Engineer: The target is the transcriptional regulatory protein AfsQ1 from Candidatus Brocadiales, possibly just one domain of it, and the binder is a 90-residue minibinder.

Target sequence: MKENKQLLLVEDDLYSAETLKFALEAKGHKVAMATNGKDALTMVNGKQPQLIILDVMMPKMDGYHFCRLIKFDARFKHIPVIFVSSKIQDTDRELGLACGGNEYIAKPYDLNMLIDTVEKYLDSSEKEVTNVCV

Starting design: MSEEDRIRKAYFAKGARLVNRYLKDMQDPDVSERTLRILFDNTIQLLLYLYQLRKGKDPKELKFVFKSMEEAEKLFKILLPKAEERDRRQ

This is the structural model for those sequences.
């Protein structure tokens, strides 16, 4: 039986990442962190997260490229991806969604709103898995 | 000590360690202004969260009080300018 309650947070700003991780853990979630897309891919391959929170602006591999890799892989394409980004133009948002992202949230964001969004997609993902089996 | 008290104390200790680290890193003169603002904003959020834990709130029910330091500054500007103007004039 697979443990499937872990979130993956991909963010190169460790202070923001650790604060968000702390807040999510207080809500009862398990959170793994990666600071770049390459390490994030390694972590996804090692233990499949239930949801990914993903910064667009990262060193080595940007968030759009990472999202494409996840969404084009049959093993991982079902994992919800929530973008967080300081790139706020409509074309940036449209590119994120075209890469297969489920949400695009502008920085600076409301921490309560982000956590509520995460929980919304965790509930939908859980229901989707159950419905498929029926 | 109750299980709820144990959990609150564990989260308080974890949050306090983050605050202590952020305060230490703010002292580094080589941090950029952008990084300093991020450190400050996140420290304020954590302190407000720790205050709620100290008051006995369930960690799962905690709310962050301010969305950003910009919102906190707007509130402080309403409350602080009268005191600061008075001090400067006297």
């Amino acid at each position: 039986m697979k443990e499937n309650k872990q979130l993956l947070l991909v963010e190169d700003d460790l202070y923001s990442a650790e604060t968000l991780k702390f807040a999510l853990e207080a809500k009862g979630h398990k959170v793994a962190m990666a600071t770049n897309g390459k390490d994030a891919l390694t972590m996804v391959n090692g233990k499949q997260p239930q949801l990914i929170i993903l910064d667009v602006m990262m060193p080595k591999m940007d968030g759009y490229h990472f999202c494409r890799l996840i969404k084009f892989d049959a093993r991982f394409k079902h994992i919800p991806v929530i973008f967080v980004s300081s790139k706020i133009q409509d074309t940036d948002r449209e590119l994120g969604l075209a890469c297969g992202g489920n949400e695009y949230i502008a920085k600076p964001y409301d921490l309560n709103m982000l956590i509520d969004t995460v929980e919304k997609y965790l509930d939908s993902s859980e229901k989707e898995v159950t419905n498929v089996c029926v | 000590m109750s299980e709820e008290d144990r959990i609150r104390k564990a989260y308080f200790a974890k949050g306090a360690r983050l605050v202590n680290r952020y305060l230490k890193d703010m002292q580094d003169p080589d941090v950029s202004e952008r990084t300093l603002r991020i450190l400050f904003d996140n420290t304020i959020q954590l302190l407000l969260y720790l205050y709620q834990l100290r008051k006995g709130k369930d960690p799962k029910e905690l709310k962050f009080v301010f969305k950003s330091m910009e919102e906190a500054e707007k509130l402080f500007k309403i409350l602080l300018p009268k005191a600061e103007e008075r001090d400067r004039r006297q």

How does this design sit on the target?

Analyst: Every structure and outcome here is a computed prediction, untested by experiment. On the binder's first helix, Tyr11, Lys14 and Leu18 gather around target Phe22, while Lys14 and Arg21 form salt bridges to target Glu25 and Glu18, respectively. Binder Tyr22 and Asp25 hydrogen-bond to target Tyr15. The second helix runs from target Asp13 past Thr19 to Ala26, and the third reaches target Lys27, Leu111 and Asn112.

Engineer: The start is our reference until a variant beats it. Does changing aspartate 25 to leucine favour or disfavour binding?

Analyst: It strongly disfavours predicted binding. Binder Asp25 lies against target Tyr15 and hydrogen-bonds to it. Leucine cannot make that bond, which may be why the variant has no reliable placement on the target.

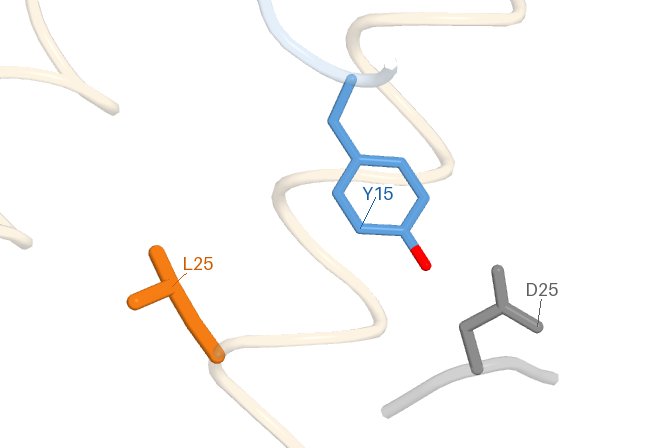
Aspartate 25 to leucine, overlaid on the earlier pose, with the old side chain gray, the new one orange and target Tyr15 blue. Only one of the repeated predictions is pictured each time, with dashes for its possible hydrogen bonds; some don't hold up in repeat predictions, and the text doesn't count them.

Engineer: Is glycine 15 to leucine better, worse or the same as the reference?

Analyst: Worse, by prediction. Binder Gly15, on the first helix, only grazes target Phe22. Leucine rests against that ring, but binder Leu46 loses its contact with it, suggesting that added bulk disturbs the existing packing.

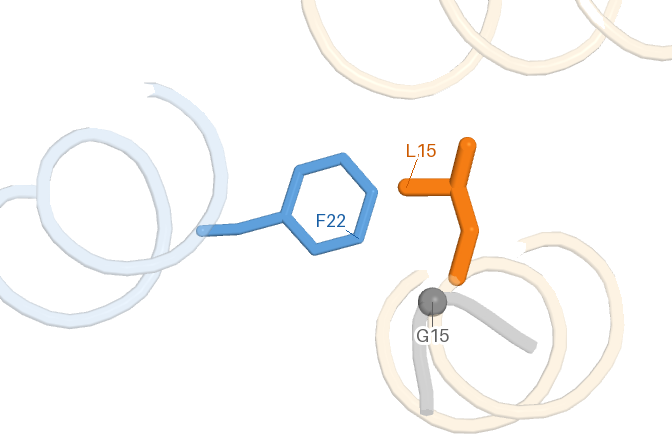
Glycine 15 to leucine, beside target Phe22.

Engineer: Would swapping the reference for the tyrosine 49 to phenylalanine variant improve our hit?

Analyst: Yes, a predicted improvement, and it becomes the reference. Either ring on the second helix sits against target Phe22 and Ala26, so the contacts alone do not explain the gain. Plausibly, this nonpolar patch prefers a ring with no hydroxyl to pull out of water.

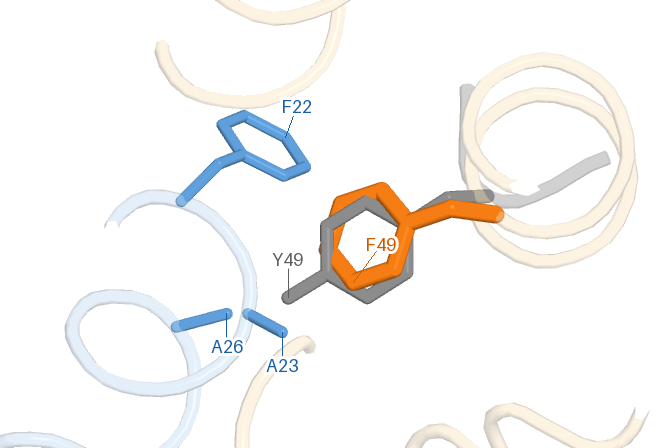
Tyrosine 49 to phenylalanine, with target Phe22, Ala23 and Ala26.

Engineer: Comment on whether leucine 18 to arginine favours binding.

Analyst: It is predicted to disfavour binding heavily. Binder Leu18 touches target Glu18 and Phe22, whereas the arginine variant finds no convincing pose. Despite the acidic residues nearby, a charged group probably fits poorly in the packing around that ring.

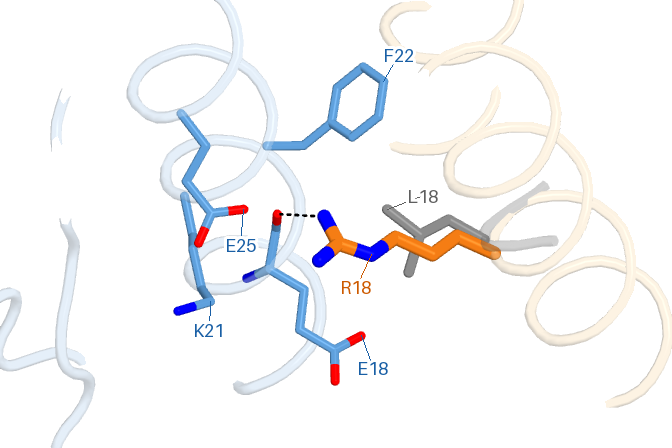
Leucine 18 to arginine, with target Glu18, Lys21, Phe22 and Glu25.

Engineer: How does lysine 14 to isoleucine compare with the reference?

Analyst: Far worse in the model. Binder Lys14 lays its chain against target Phe22 and pairs its charge with target Glu25. With isoleucine the binder's placement is uncertain, perhaps because a short, branched side chain supplies neither the reach nor the charge.

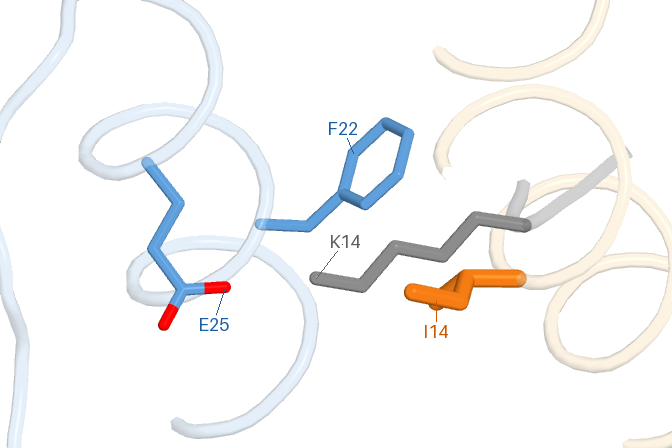
Lysine 14 to isoleucine, with target Phe22 and Glu25.

Engineer: Would changing aspartate 25 to serine improve our hit?

Analyst: No, a large predicted setback. The hydrogen bond from binder Asp25 to target Tyr15 gives way to a complex with no dependable pose. Since small, polar serine fares as leucine does, the site seems to need the carboxylate's particular reach or charge.

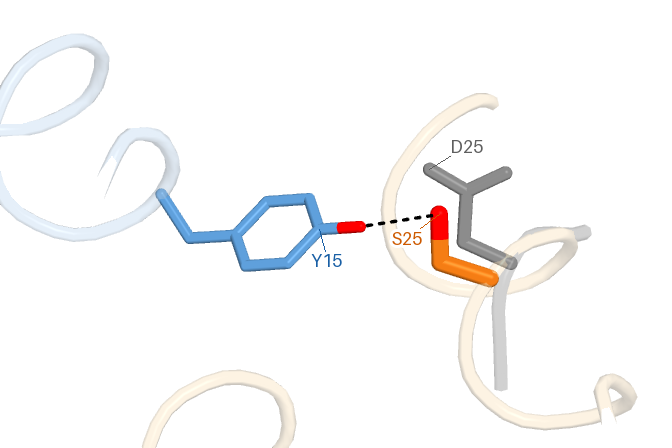
Aspartate 25 to serine, beside target Tyr15.

Engineer: Does proline 59 to methionine favour or disfavour binding?

Analyst: Neither appreciably, as computed, so proline stays. Both residues touch target Ala26 from the third helix. Binder Leu18 loses its packing with target Glu18, and binder Lys60 with target Lys27, apparently at little cost.

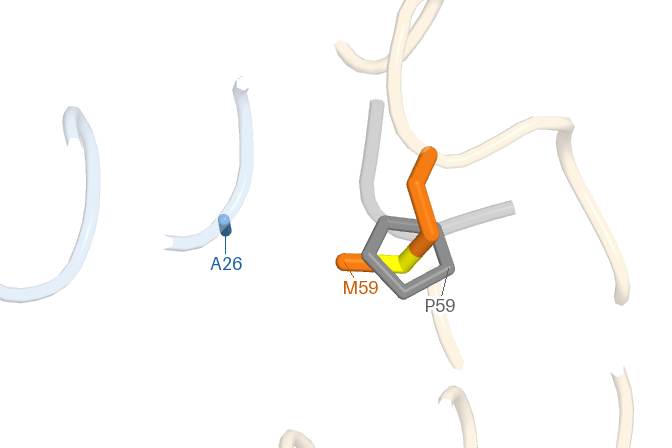
Proline 59 to methionine, beside target Ala26.

Engineer: Take lysine 60 to glycine together with valine 65 to isoleucine. Better, worse or the same?

Analyst: About the same in predicted binding, and neither edit is kept. Binder Gly60 gives up the lysine's packing against target Lys27, but retains the backbone hydrogen bond to it and adds one to the backbone of target Ala26. Binder Val65 only brushes target Asn112, and isoleucine makes no lasting contact. These third-helix side chains look peripheral, though opposing effects could cancel.

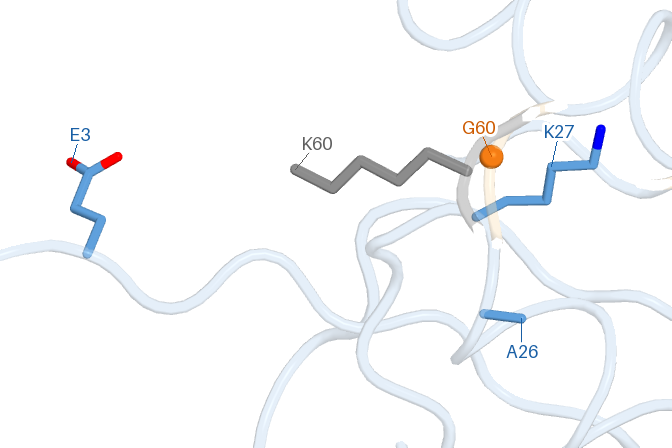
Lysine 60 to glycine, with target Glu3, Ala26 and Lys27.

Engineer: Would the asparagine 42 to histidine variant improve on the reference?

Analyst: No, a setback is expected. Binder Asn42, on the second helix, hydrogen-bonds to target Ser16 and Thr19. Histidine touches both, along with target Tyr15, but keeps only the bond to Ser16. The extra packing seemingly does not repay the lost bond to Thr19.

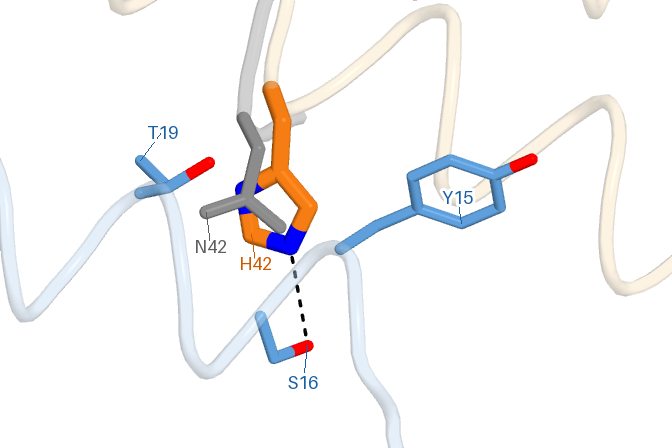
Asparagine 42 to histidine, with target Tyr15, Ser16 and Thr19.

Engineer: Do tyrosine 11 to phenylalanine and leucine 18 to methionine together favour or disfavour binding?

Analyst: They favour predicted binding, and both enter the reference. Binder Phe11 still covers target Phe22, Glu25 and Ala26, without the tyrosine's hydrogen bond to the Glu25 backbone. Binder Met18 keeps the contacts with target Glu18 and Phe22, while binder Tyr22 switches a hydrogen bond from target Thr19 to Glu18. A less polar ring and a flexible nonpolar chain may fit better around target Phe22, but neither edit can be credited alone.

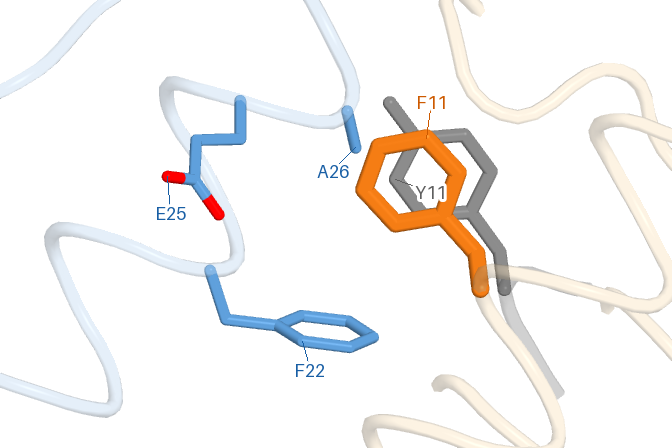
Tyrosine 11 to phenylalanine, with target Phe22, Glu25 and Ala26.

Engineer: Is glutamine 52 to lysine better, worse or the same?

Analyst: Far better, by prediction, and it is carried forward. Binder Gln52, on the second helix, has no stable target contact, and lysine merely skims target Asn112, but the pose shifts. Binder Ile38 gains contact with target Tyr15, binder Phe49 reaches target Lys27, and the binder Tyr22 hydrogen bond returns from target Glu18 to Thr19. Binder Thr35 and Pro59 lose their packing with target Tyr15 and Ala26, respectively. The lysine's own contact hardly explains the gain, which may come from this reseating.

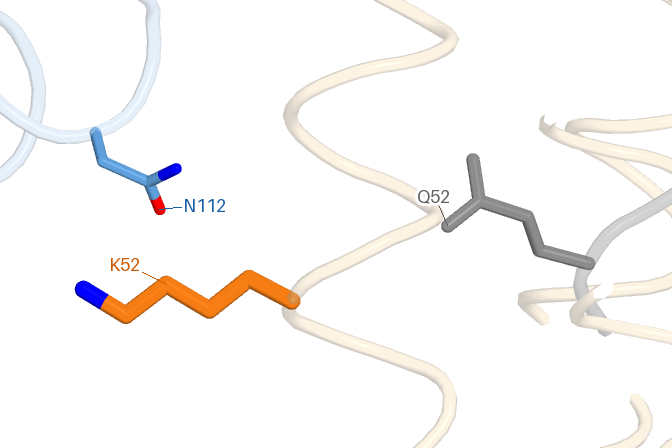
Glutamine 52 to lysine near target Asn112, with the old binder overlaid on the new pose.

Engineer: Would changing isoleucine 38 to lysine improve our hit?

Analyst: No, it is modelled as a lateral change, so isoleucine stays. Binder Ile38, on the second helix, meets target Asp13 and Tyr15. Lysine keeps only Asp13 and brings its charge near target Lys107. That likely repulsion may be offset elsewhere, as binder Asn42 gains contact with target Tyr15 and binder Gln45 hydrogen-bonds to the target Tyr109 backbone.

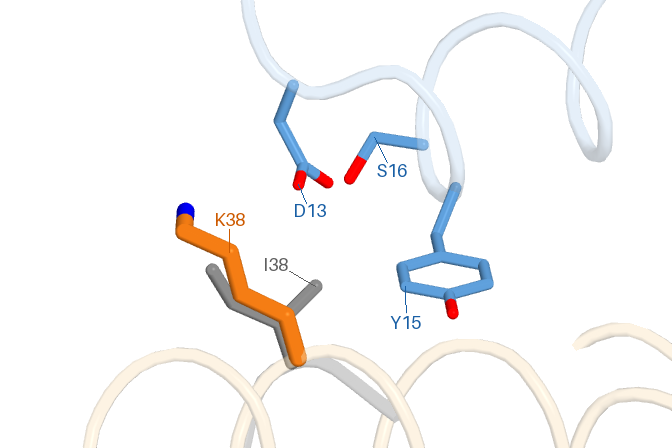
Isoleucine 38 to lysine, with target Asp13, Tyr15 and Ser16.

Engineer: This trial pairs threonine 35 to lysine with phenylalanine 49 to tyrosine. Does that favour binding?

Analyst: It sharply disfavours predicted binding. Binder Thr35 scarcely reaches target Tyr15, while lysine lies against it and forms a salt bridge with target Asp13. However, binder Phe49 in the reference nestles among target Phe22, Ala23, Ala26, Lys27, Leu111, Asn112 and Ile115, and tyrosine retains only Phe22.

The pose shifts, bringing binder Lys60 onto target Ala26 and Lys27. Binder Ile38 and Leu50 part from target Tyr15 and Phe22, respectively, and binder Asn42 loses its bond to target Ser16. A poorly tolerated hydroxyl would fit the earlier trial at position 49, but the lysine may share the blame.

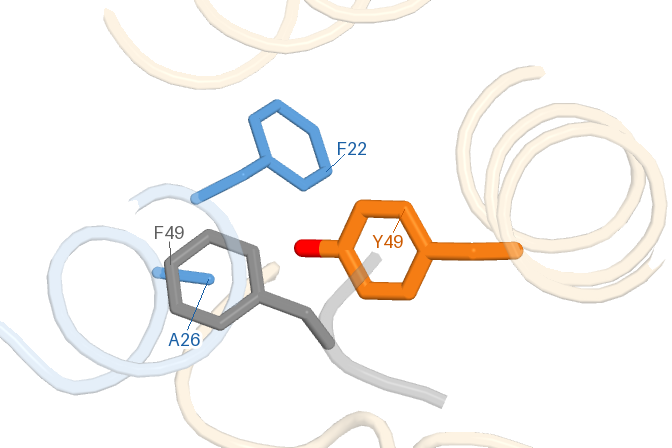
Phenylalanine 49 to tyrosine near target Phe22 and Ala26, with the old binder overlaid on the new pose.

Engineer: How does lysine 14 to threonine, combined with tyrosine 22 to asparagine, compare with the reference?

Analyst: Far worse, as computed. Threonine cannot replace the salt bridge from binder Lys14 to target Glu25. Asparagine lacks the ring and reach with which binder Tyr22 rests on target Tyr15 and bonds to its backbone and to target Thr19. No trustworthy pose emerges, and either loss could be responsible.

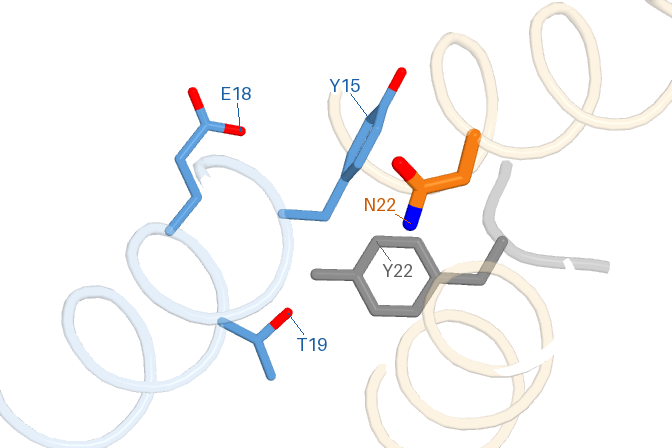
Tyrosine 22 to asparagine, with target Tyr15, Glu18 and Thr19.

Engineer: Would adopting glutamine 45 to isoleucine be an improvement?

Analyst: No, a predicted setback. Both side chains touch target Leu111 from the second helix, so the contacts leave this unexplained. Isoleucine branches close to the backbone and may suit this helical site less well.

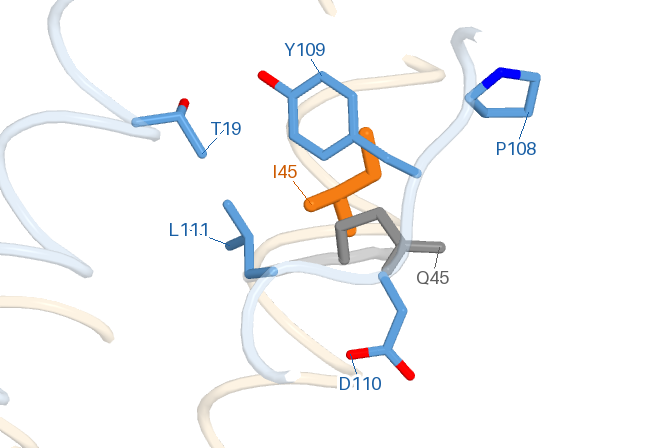
Glutamine 45 to isoleucine, with target Thr19, Pro108, Tyr109, Asp110 and Leu111.

Engineer: Does tyrosine 22 to phenylalanine favour or disfavour binding?

Analyst: It disfavours binding in the model. The binder's ring still meets target Tyr15, but the hydrogen bonds to that residue's backbone and to target Thr19 vanish. Binder Leu46 gains contact with target Thr19, while binder Ile38 loses target Tyr15. Here the hydroxyl appears useful because it has polar partners.

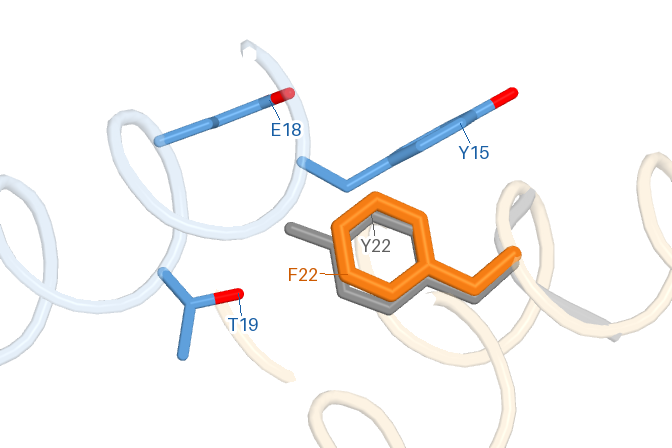
Tyrosine 22 to phenylalanine, with target Tyr15, Glu18 and Thr19.

Engineer: Is isoleucine 38 to arginine better, worse or the same?

Analyst: About the same by prediction, so the reference stands. Arginine forms a salt bridge with target Asp13 but gives up the isoleucine's contact with target Tyr15. As with lysine, binder Asn42 picks up target Tyr15 and binder Gln45 bonds to the target Tyr109 backbone. The gains and losses seem to balance.

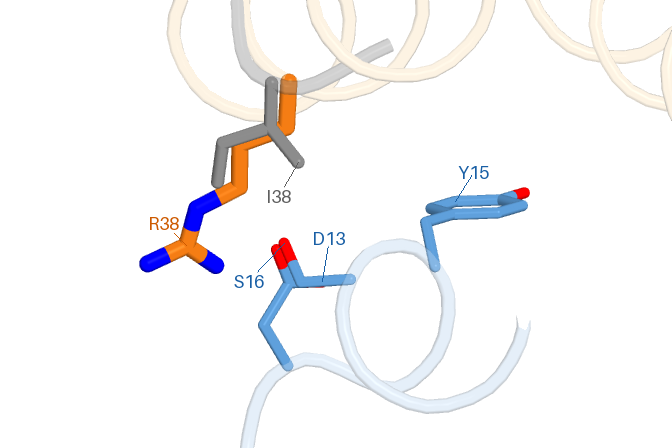
Isoleucine 38 to arginine, with target Asp13, Tyr15 and Ser16.

Engineer: Which design ranks best overall?

Analyst: The one combining tyrosine 11 to phenylalanine, leucine 18 to methionine, tyrosine 49 to phenylalanine and glutamine 52 to lysine. Its predicted binding is far better than the start's, and its interface is modelled with confidence.

Final design: MSEEDRIRKAFFAKGARMVNRYLKDMQDPDVSERTLRILFDNTIQLLLFLYKLRKGKDPKELKFVFKSMEEAEKLFKILLPKAEERDRRQ

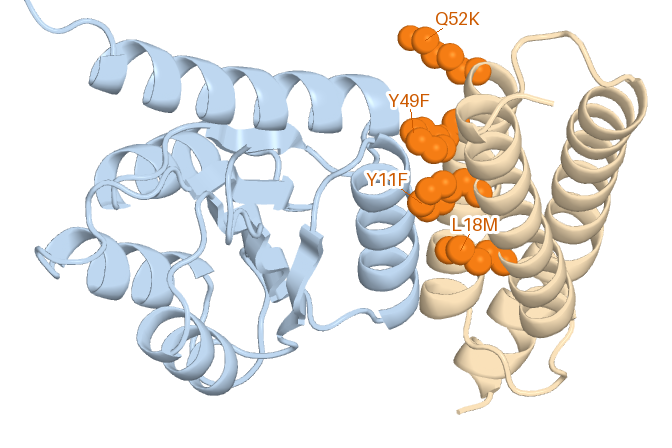
The whole final complex, with the target pale blue, the binder pale orange and the side chains that differ from the start as orange spheres.

Engineer: What does this target want from a binder?

Analyst: The predictions favour nonpolar packing around target Phe22, supplied by binder Phe11, Met18, Leu46, Phe49 and Leu50. Beside that patch, positively charged binder Lys14 and Arg21 pair with target Glu25 and Glu18. Around target Tyr15, Ser16 and Thr19, they favour the specific hydrogen-bonding groups of binder Tyr22, Asp25 and Asn42, with Leu39 packed alongside. They also prefer glutamine at binder position 45 and lysine at 52, the latter perhaps for how it seats the binder. Position 38 tolerates isoleucine, lysine or arginine, and the third-helix edits make little difference.

On the binder, the predictions argue against leucine's bulk at 15, arginine at 18, histidine at 42 and a ring hydroxyl at 49. They likewise argue against losing the charge at 14, the hydroxyl at 22 or the carboxylate at 25.